# Edits to a minibinder against pyridoxamine 5'-phosphate oxidase

The target is pyridoxamine 5'-phosphate oxidase from the Terrabacteria group, possibly a single domain of it.

Target sequence: MASWREFSQAAPEMATQARALLDAHKHKTMATLRRDGSPRISGIEIEFTGDDVTLGMMPESMKLRDVQHDPRIAIHSPSLGATNDEEAKTAPRWKGDAKFSGSLEAIPLPGEDAVPGSYFRVNISEVVLTHLSADGQELVIESWTPDHGQRSVNRT

Starting binder: MSFKEQLIDLAKELIVSPEKHAVLQKIKDLLSKNGVNSMALYDDPDDFTDEELEKFAKQLLKKLQN

In silico complex, binder last:
Amino acid sequence: MASWREFSQAAPEMATQARALLDAHKHKTMATLRRDGSPRISGIEIEFTGDDVTLGMMPESMKLRDVQHDPRIAIHSPSLGATNDEEAKTAPRWKGDAKFSGSLEAIPLPGEDAVPGSYFRVNISEVVLTHLSADGQELVIESWTPDHGQRSVNRT
Amino acid sequence: MSFKEQLIDLAKELIVSPEKHAVLQKIKDLLSKNGVNSMALYDDPDDFTDEELEKFAKQLLKKLQN
């Protein structure tokens, strides 16, 4: 598993693109695991702090209970798009999606943060970036793991 | 009224309000206006009961008054 810094040093252009997609809106979508192993989808905000992706959760939240039992998570970039066909004609084109999976590690409360909560950094197992090729005819899929590094495939 | 005093007042309101999610949004807005990180306060409507939000409000109030 790797920190965001390790990923960004190994694949700097991929990390820049993935971060731009993740930062496109403050609310991301996160997957966690219930005690019985079934999935939960929640909203989440993330922050890039020092070497890490960090996040916090309110006390007593269901997603906090999930990650205290099983720290594995996945996070998807915000879903931003047209809400109807008329918006699709005038909206900016889809710029891609970014997602990552990993394991949460508890960290101390960040300094003078006044909000009670549980705070974590992400130990990254995989990053995936998808976007269109320049001519719009192919789906470009980039993946990164600490073990195999950056890989790319195109699909029609 | 100071940022801290305003936040104390909102935490007290969160304890008693029948509209707890609306009060939580006021807290997030106050934090944002004052440059305070509120990422822990993302609120899925099904992630909490009113009793759990009240418990959070009491923890927040205790922190602010000590």

All structures and binding effects described here are computed predictions, and none has been measured.

## Ser32Glu and Phe48Gln

What happens when two binder positions become more polar? Ser32, in helix 2, has no steady target contact, while Phe48, in the following loop, rests against target Met58 and Ser61.

The candidate is a better predicted binder and becomes the incumbent, the design that subsequent edits build on. Glu32 forms a salt bridge with target Lys26, despite lying near target Glu45. Gln48 keeps the Ser61 contact, and binder Leu53 now meets Met58. The new charge pair may help, though neither edit is tested alone.

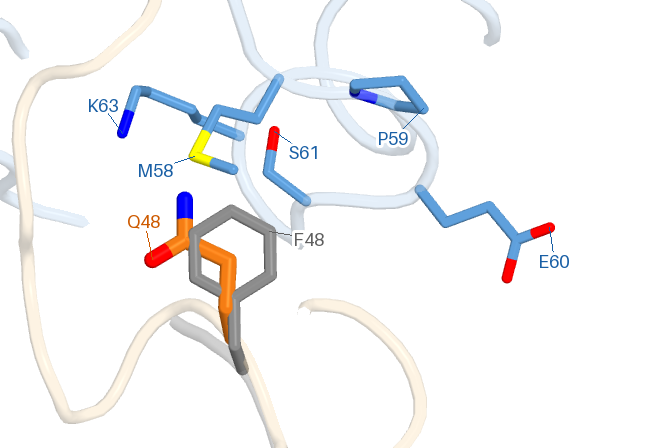
Phe48Gln, with the old side chain gray, the new one orange and target residues including Met58 and Ser61 blue. Each close-up shows one of several predicted models, with close polar atoms joined by dashes; the discussion ignores those that don't recur across predictions.

## Lys28Tyr and Leu41Val

How does the binder respond to a ring in helix 2 and a shorter loop side chain? Lys28 pairs with target Glu45, and Leu41 touches target Met58 and Val115.

This is a far poorer predicted binder, with no reliable placement on the target. Tyrosine cannot form the salt bridge and valine has less reach, so either could be responsible.

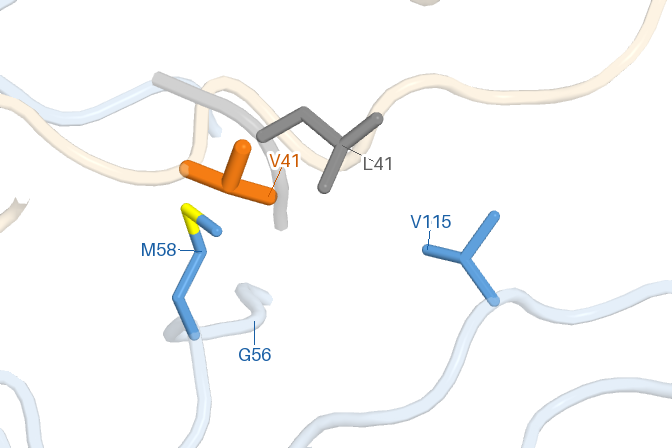
Leu41Val overlaid on the incumbent's pose, with target Gly56, Met58 and Val115.

## Leu41Pro and Asp46Ile

What do proline and isoleucine do in the binder's loop? Leu41 lies against target Met58 and Val115, whereas Asp46 only grazes target Met62.

The modelled interaction gets much weaker, and its geometry is uncertain. Proline restricts the backbone and may distort the loop, although the isoleucine could also contribute.

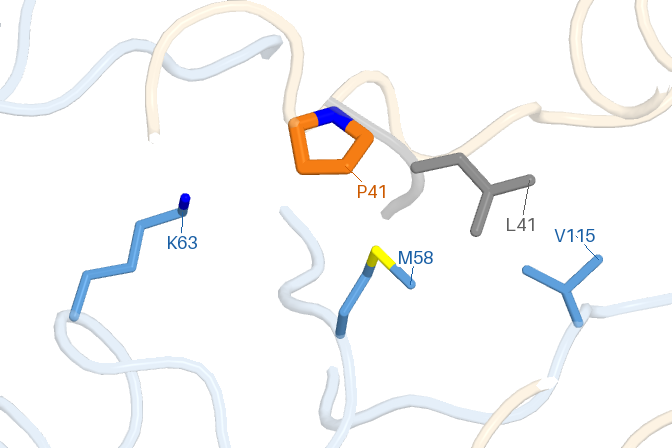
Leu41Pro overlaid on the incumbent's pose, with target Met58, Lys63 and Val115.

## Glu52Arg and Phe56Asn

What follows when helix 3 reverses a charge and trades a ring for an amide? Binder Glu52 pairs with target Arg65 beside the like-charged Glu60. Binder Phe56 covers target Met58, Pro59, Val115 and Pro116.

The candidate is expected to be a much weaker binder and has no dependable pose. Asparagine probably covers that nonpolar patch poorly, and arginine may repel Arg65.

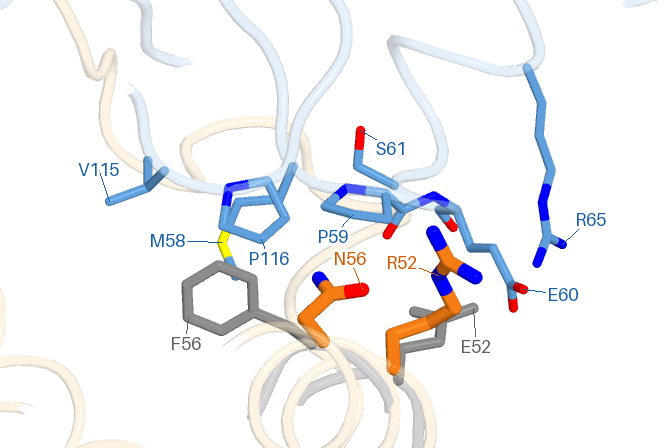
Glu52Arg and Phe56Asn overlaid on the incumbent's pose, with target Met58, Glu60, Arg65 and Pro116.

## Phe56Asp

What if binder Phe56 alone changes, offering aspartate to target Met58, Pro59, Val115 and Pro116?

The result is a far poorer predicted binder, whose contacts cannot be assigned. This single edit shows that the position matters, probably because a small, charged group cannot replace a broad hydrophobic surface.

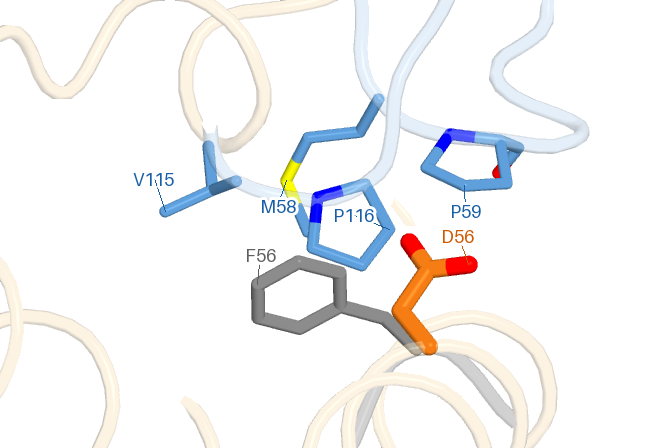
Phe56Asp overlaid on the incumbent's pose, with target Met58, Pro59, Val115 and Pro116.

## Tyr42Phe and Asp47Lys

How does the loop take to one less hydroxyl and a reversed charge? Binder Tyr42 touches target His27 and Gly43. Binder Asp47 hydrogen-bonds to the backbone of target Met62 and Lys63 and forms a salt bridge with that lysine.

Predicted binding is much weaker, and no clear arrangement emerges. A lysine side chain cannot accept those hydrogen bonds, a plausible cause, but the hydroxyl's role remains unresolved.

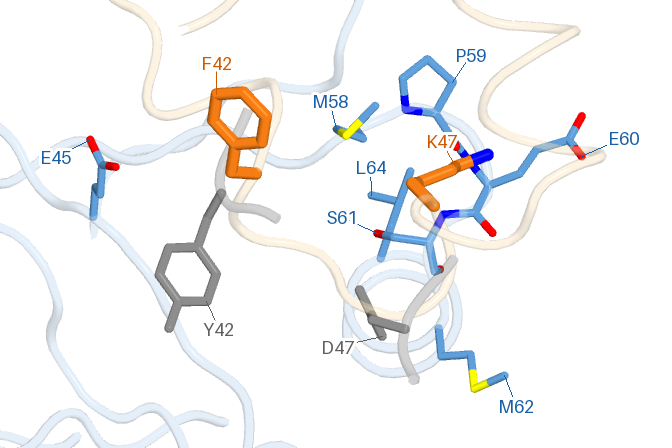
Asp47Lys and Tyr42Phe overlaid on the incumbent's pose, with target Glu45, Ser61 and Met62.

## Ala40Phe

What does a large ring do at loop position 40? Binder Ala40 sits against target Gly56, Met57 and Tyr119 and shares a backbone hydrogen bond with target Met58.

The modelled interaction gets weaker. Phe40 additionally reaches target Val115 and Pro116, but the backbone bond disappears and binder Leu41 leaves Val115. The ring's bulk may pry the two backbones apart.

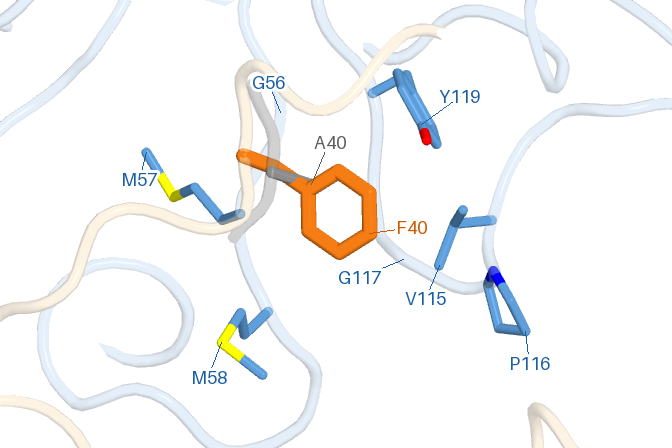
Ala40Phe among target Gly56, Met58, Val115, Pro116 and Tyr119.

## Leu31Val

Does side-chain length matter where binder Leu31, in helix 2, meets target Val115?

Predicted binding is about the same, so the incumbent stays. Val31 keeps the contact, and binder Val36 now touches target Asp113. Either branched nonpolar residue seems adequate here.

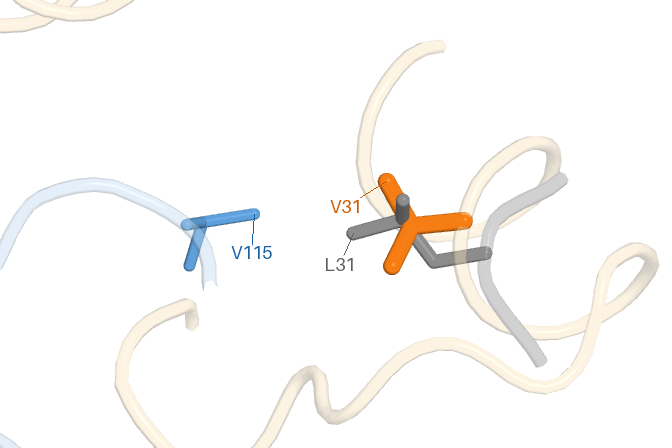
Leu31Val beside target Val115.

## Lys28Arg and Gln48Tyr

How do two larger side chains fare? Binder Lys28 pairs with target Glu45, and binder Gln48 touches target Ser61.

This candidate is a poorer predicted binder. Arg28 keeps the salt bridge but lies near the positive target Lys26, while Tyr48 adds contact with target Met58. The contacts do not clearly explain the result, although both comparisons at position 48 favor the design with glutamine over the one with a ring.

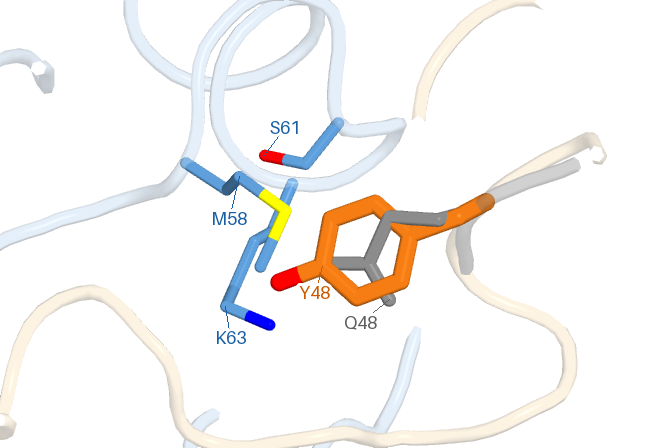
Gln48Tyr with target Met58, Ser61 and Lys63.

## Asp47Leu and Gln59Ser

What comes of leucine in the loop and serine in helix 3? Binder Asp47 bonds to the backbone of target Met62 and Lys63, and binder Gln59 rests on target Pro59 and Pro116.

A much weaker binder is expected, with no trustworthy pose. Leucine resembles aspartate in shape but lacks its hydrogen-bonding oxygens, which may explain the drop. The shorter serine may also lose packing.

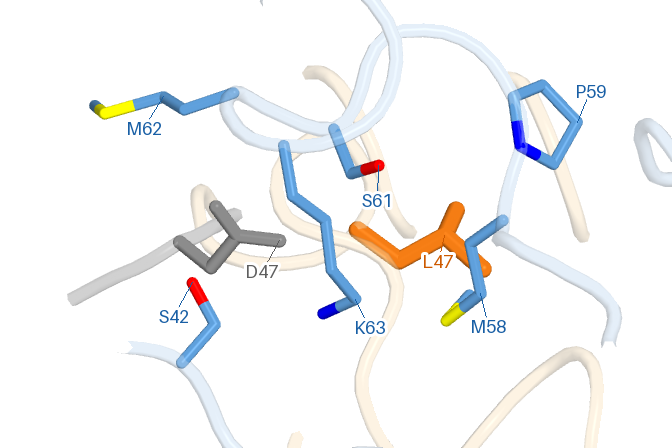
Asp47Leu overlaid on the incumbent's pose, with target Ser61, Met62 and Lys63.

## Met39Tyr and Glu52Tyr

What do two tyrosines change? Binder Met39, in the loop, lies on target strand residues Thr54, Leu55 and Tyr119. Binder Glu52 touches target Glu60 and pairs with Arg65.

The modelled interaction gets weaker, and the binder shifts. Tyr39 reaches target Glu47 and Gly56, while Tyr52 meets target Met58 and bonds to the Pro59 backbone. However, binder Leu24 leaves Met58 and binder Lys28 loses its salt bridge, which may outweigh the gains.

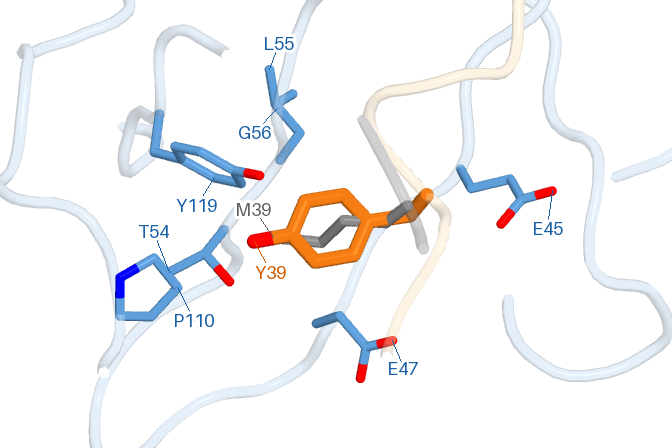
Met39Tyr with target Glu47, Thr54, Leu55, Gly56 and Tyr119.

## Asp47Phe

What if the only edit puts a ring at binder Asp47, which touches target Ser61 and bonds to Met62 and Lys63?

This is a far poorer predicted binder that cannot be placed reliably. Like lysine and leucine, phenylalanine has no side-chain hydrogen-bond acceptor, suggesting that this target loop needs one.

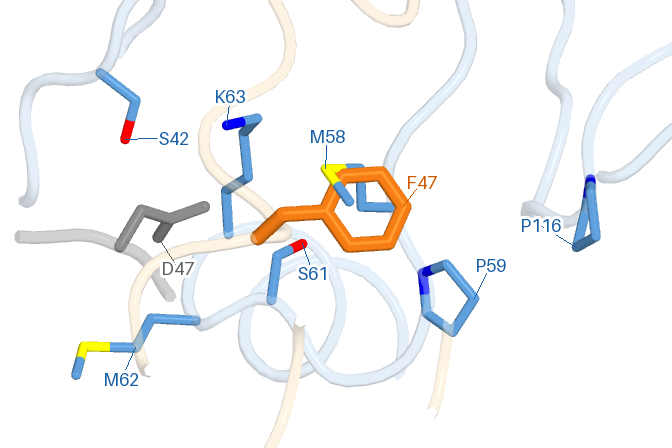
Asp47Phe overlaid on the incumbent's pose, with target Ser61, Met62 and Lys63.

## Ala40Thr and Gln59Trp

How do threonine and tryptophan compare with the present pair? Binder Ala40 adjoins target Gly56, Met57, Met58 and Tyr119, and binder Gln59 touches target Pro59 and Pro116.

The candidate is expected to be a weaker binder. Thr40 keeps alanine's contacts and adds a bond to the Pro116 backbone, while Trp59 touches only Pro116. Binder Leu31, Leu60 and Lys63 lose their contacts with target residues 114–116, so added bulk from either edit may disturb the fit there.

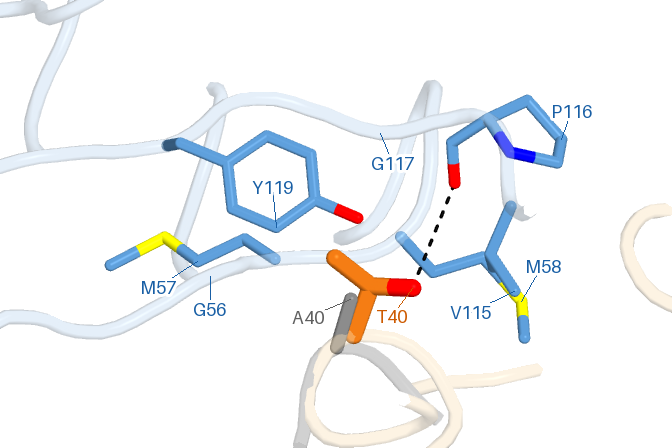
Ala40Thr with target Gly56, Met58, Pro116 and Tyr119.

## Asp43Gly

What happens when binder Asp43, a loop residue with no steady target contact, becomes glycine?

The modelled interaction gets stronger, making this the incumbent. Gly43 only brushes target Lys63, but binder Tyr42 gains a backbone hydrogen bond to that lysine and contact with target Glu45. Binder Asp44 settles against target Ser42, while binder Asp47 gives up some contact with target Ser61 and Met62. Glycine's backbone freedom may let its neighbors fit better overall.

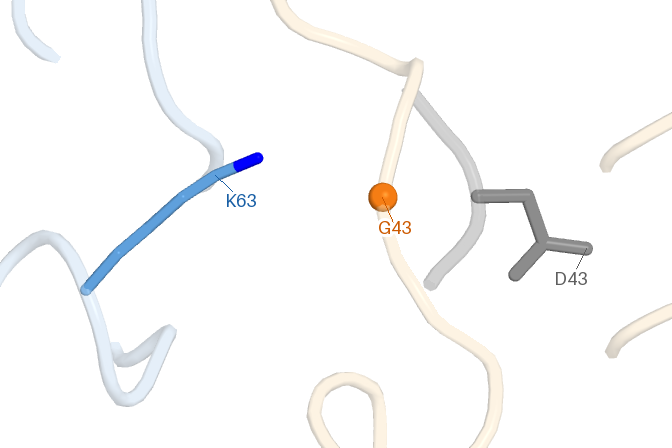
Asp43Gly near target Lys63.

## Lys28Asn and Tyr42Ile

What do a neutral amide and a branched side chain offer? Binder Lys28 pairs with target Glu45, and binder Tyr42 now spans target His27, Gly43, Ile44 and Glu45.

They give a far poorer predicted binder. Asn28 scarcely reaches the target, and Ile42 keeps only His27 and Glu45, losing the bond to target Lys63. Both losses may count, and a regained salt bridge from binder Asp47 does not compensate.

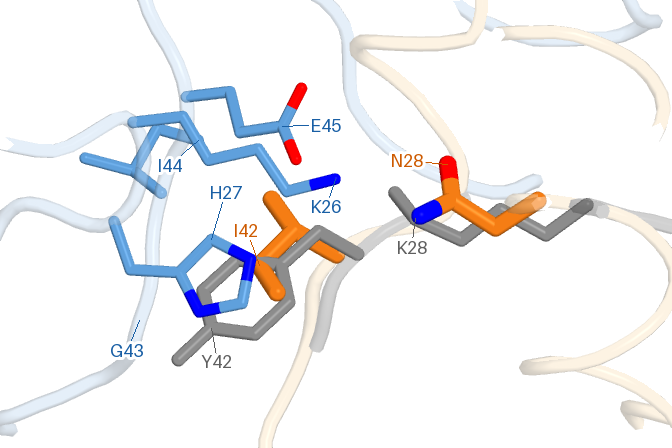
Tyr42Ile and Lys28Asn with target Lys26, His27, Gly43, Ile44 and Glu45.

## Leu41Lys and Leu53Ile

What if both of these binder leucines change? Leu41 touches target Met58 and Val115, and Leu53 reaches Met58 from helix 3.

The modelled interaction gets much weaker, and the pose moves. Lys41 keeps only Met58, Ile53 has no steady contact, and binder Lys28 loses its salt bridge. Charge on a nonpolar patch, altered branching or both may unseat the binder.

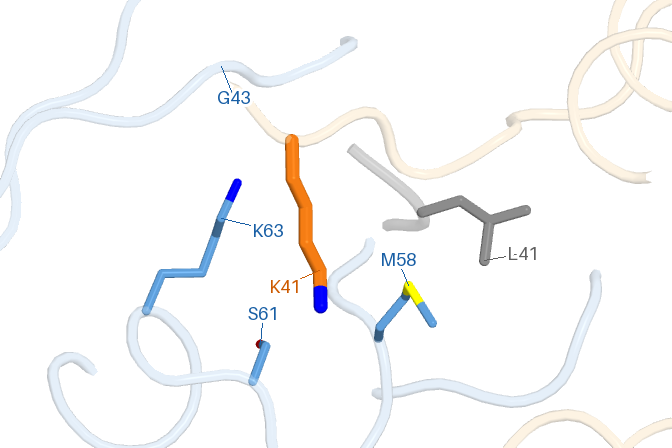
Leu41Lys with target Gly43, Met58, Ser61 and Lys63, the old binder overlaid on the new pose.

## Val36His and Glu52Ile

What do histidine in the loop and isoleucine in helix 3 bring? Binder Val36 skims target Asp113, while binder Glu52 touches target Glu60 and pairs with Arg65.

The candidate is expected to be a stronger binder and becomes the incumbent. His36 rests against Asp113. Ile52 gives up the salt bridge, keeps Glu60 and reaches target Met58, which binder Leu41 leaves. Nonpolar packing may suit this spot, but Tyr52 also reaches Met58 in a poorer candidate, and His36 may share the credit.

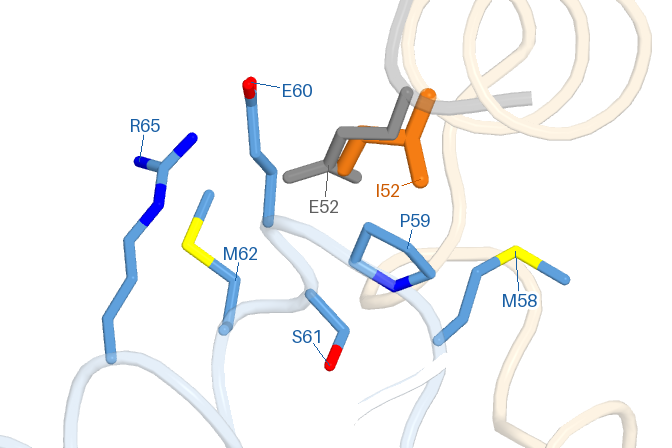
Glu52Ile with target Met58, Glu60 and Arg65.

## Ser32Glu, Val36His, Asp43Gly, Phe48Gln and Glu52Ile together

The best design in the series carries these five edits. It is a far better predicted binder than the start, and its interface is modelled with confidence.

Final binder: MSFKEQLIDLAKELIVSPEKHAVLQKIKDLLEKNGHNSMALYGDPDDQTDEILEKFAKQLLKKLQN

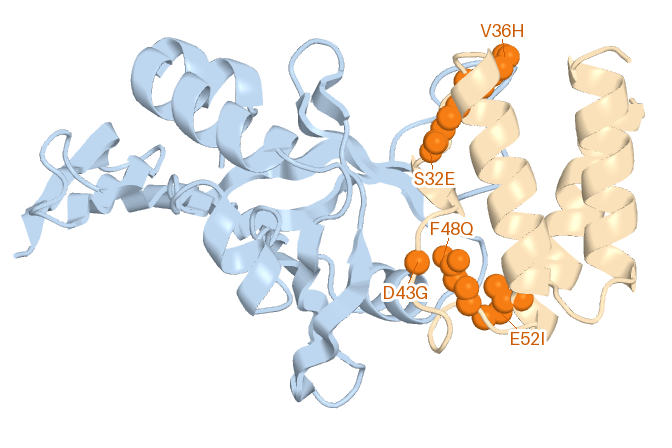
The final complex, with the target pale blue, the binder pale orange and the side chains that differ from the start as orange spheres.

## What this target wants from a binder

The predictions favor a closely fitted loop supported by two helices. Single edits give the clearest guidance. Binder position 47 favors aspartate, which bonds to the backbone of target Met62 and Lys63. Position 56 favors a hydrophobic ring over target Met58, Val115 and Pro116. Small alanine suits binder position 40, and flexible glycine suits 43.

Paired edits give less certain support to binder Met39, Leu41 and Tyr42 for loop packing, Ile52 and Leu53 against target Met58, and His36 and Gln48 near the loop's ends. They also favor complementary charges, with binder Lys28 facing target Glu45 and binder Glu32 facing target Lys26. Binder position 31 accepts leucine or valine.

In the binder, the predictions disfavor small polar residues at 56, loss of the acceptor at 47, bulk at 40 and, more tentatively, replacing Lys28, Leu41 or Tyr42. Added contacts tend not to improve predicted binding when they cost the backbone bond to target Met58 or shift the whole pose.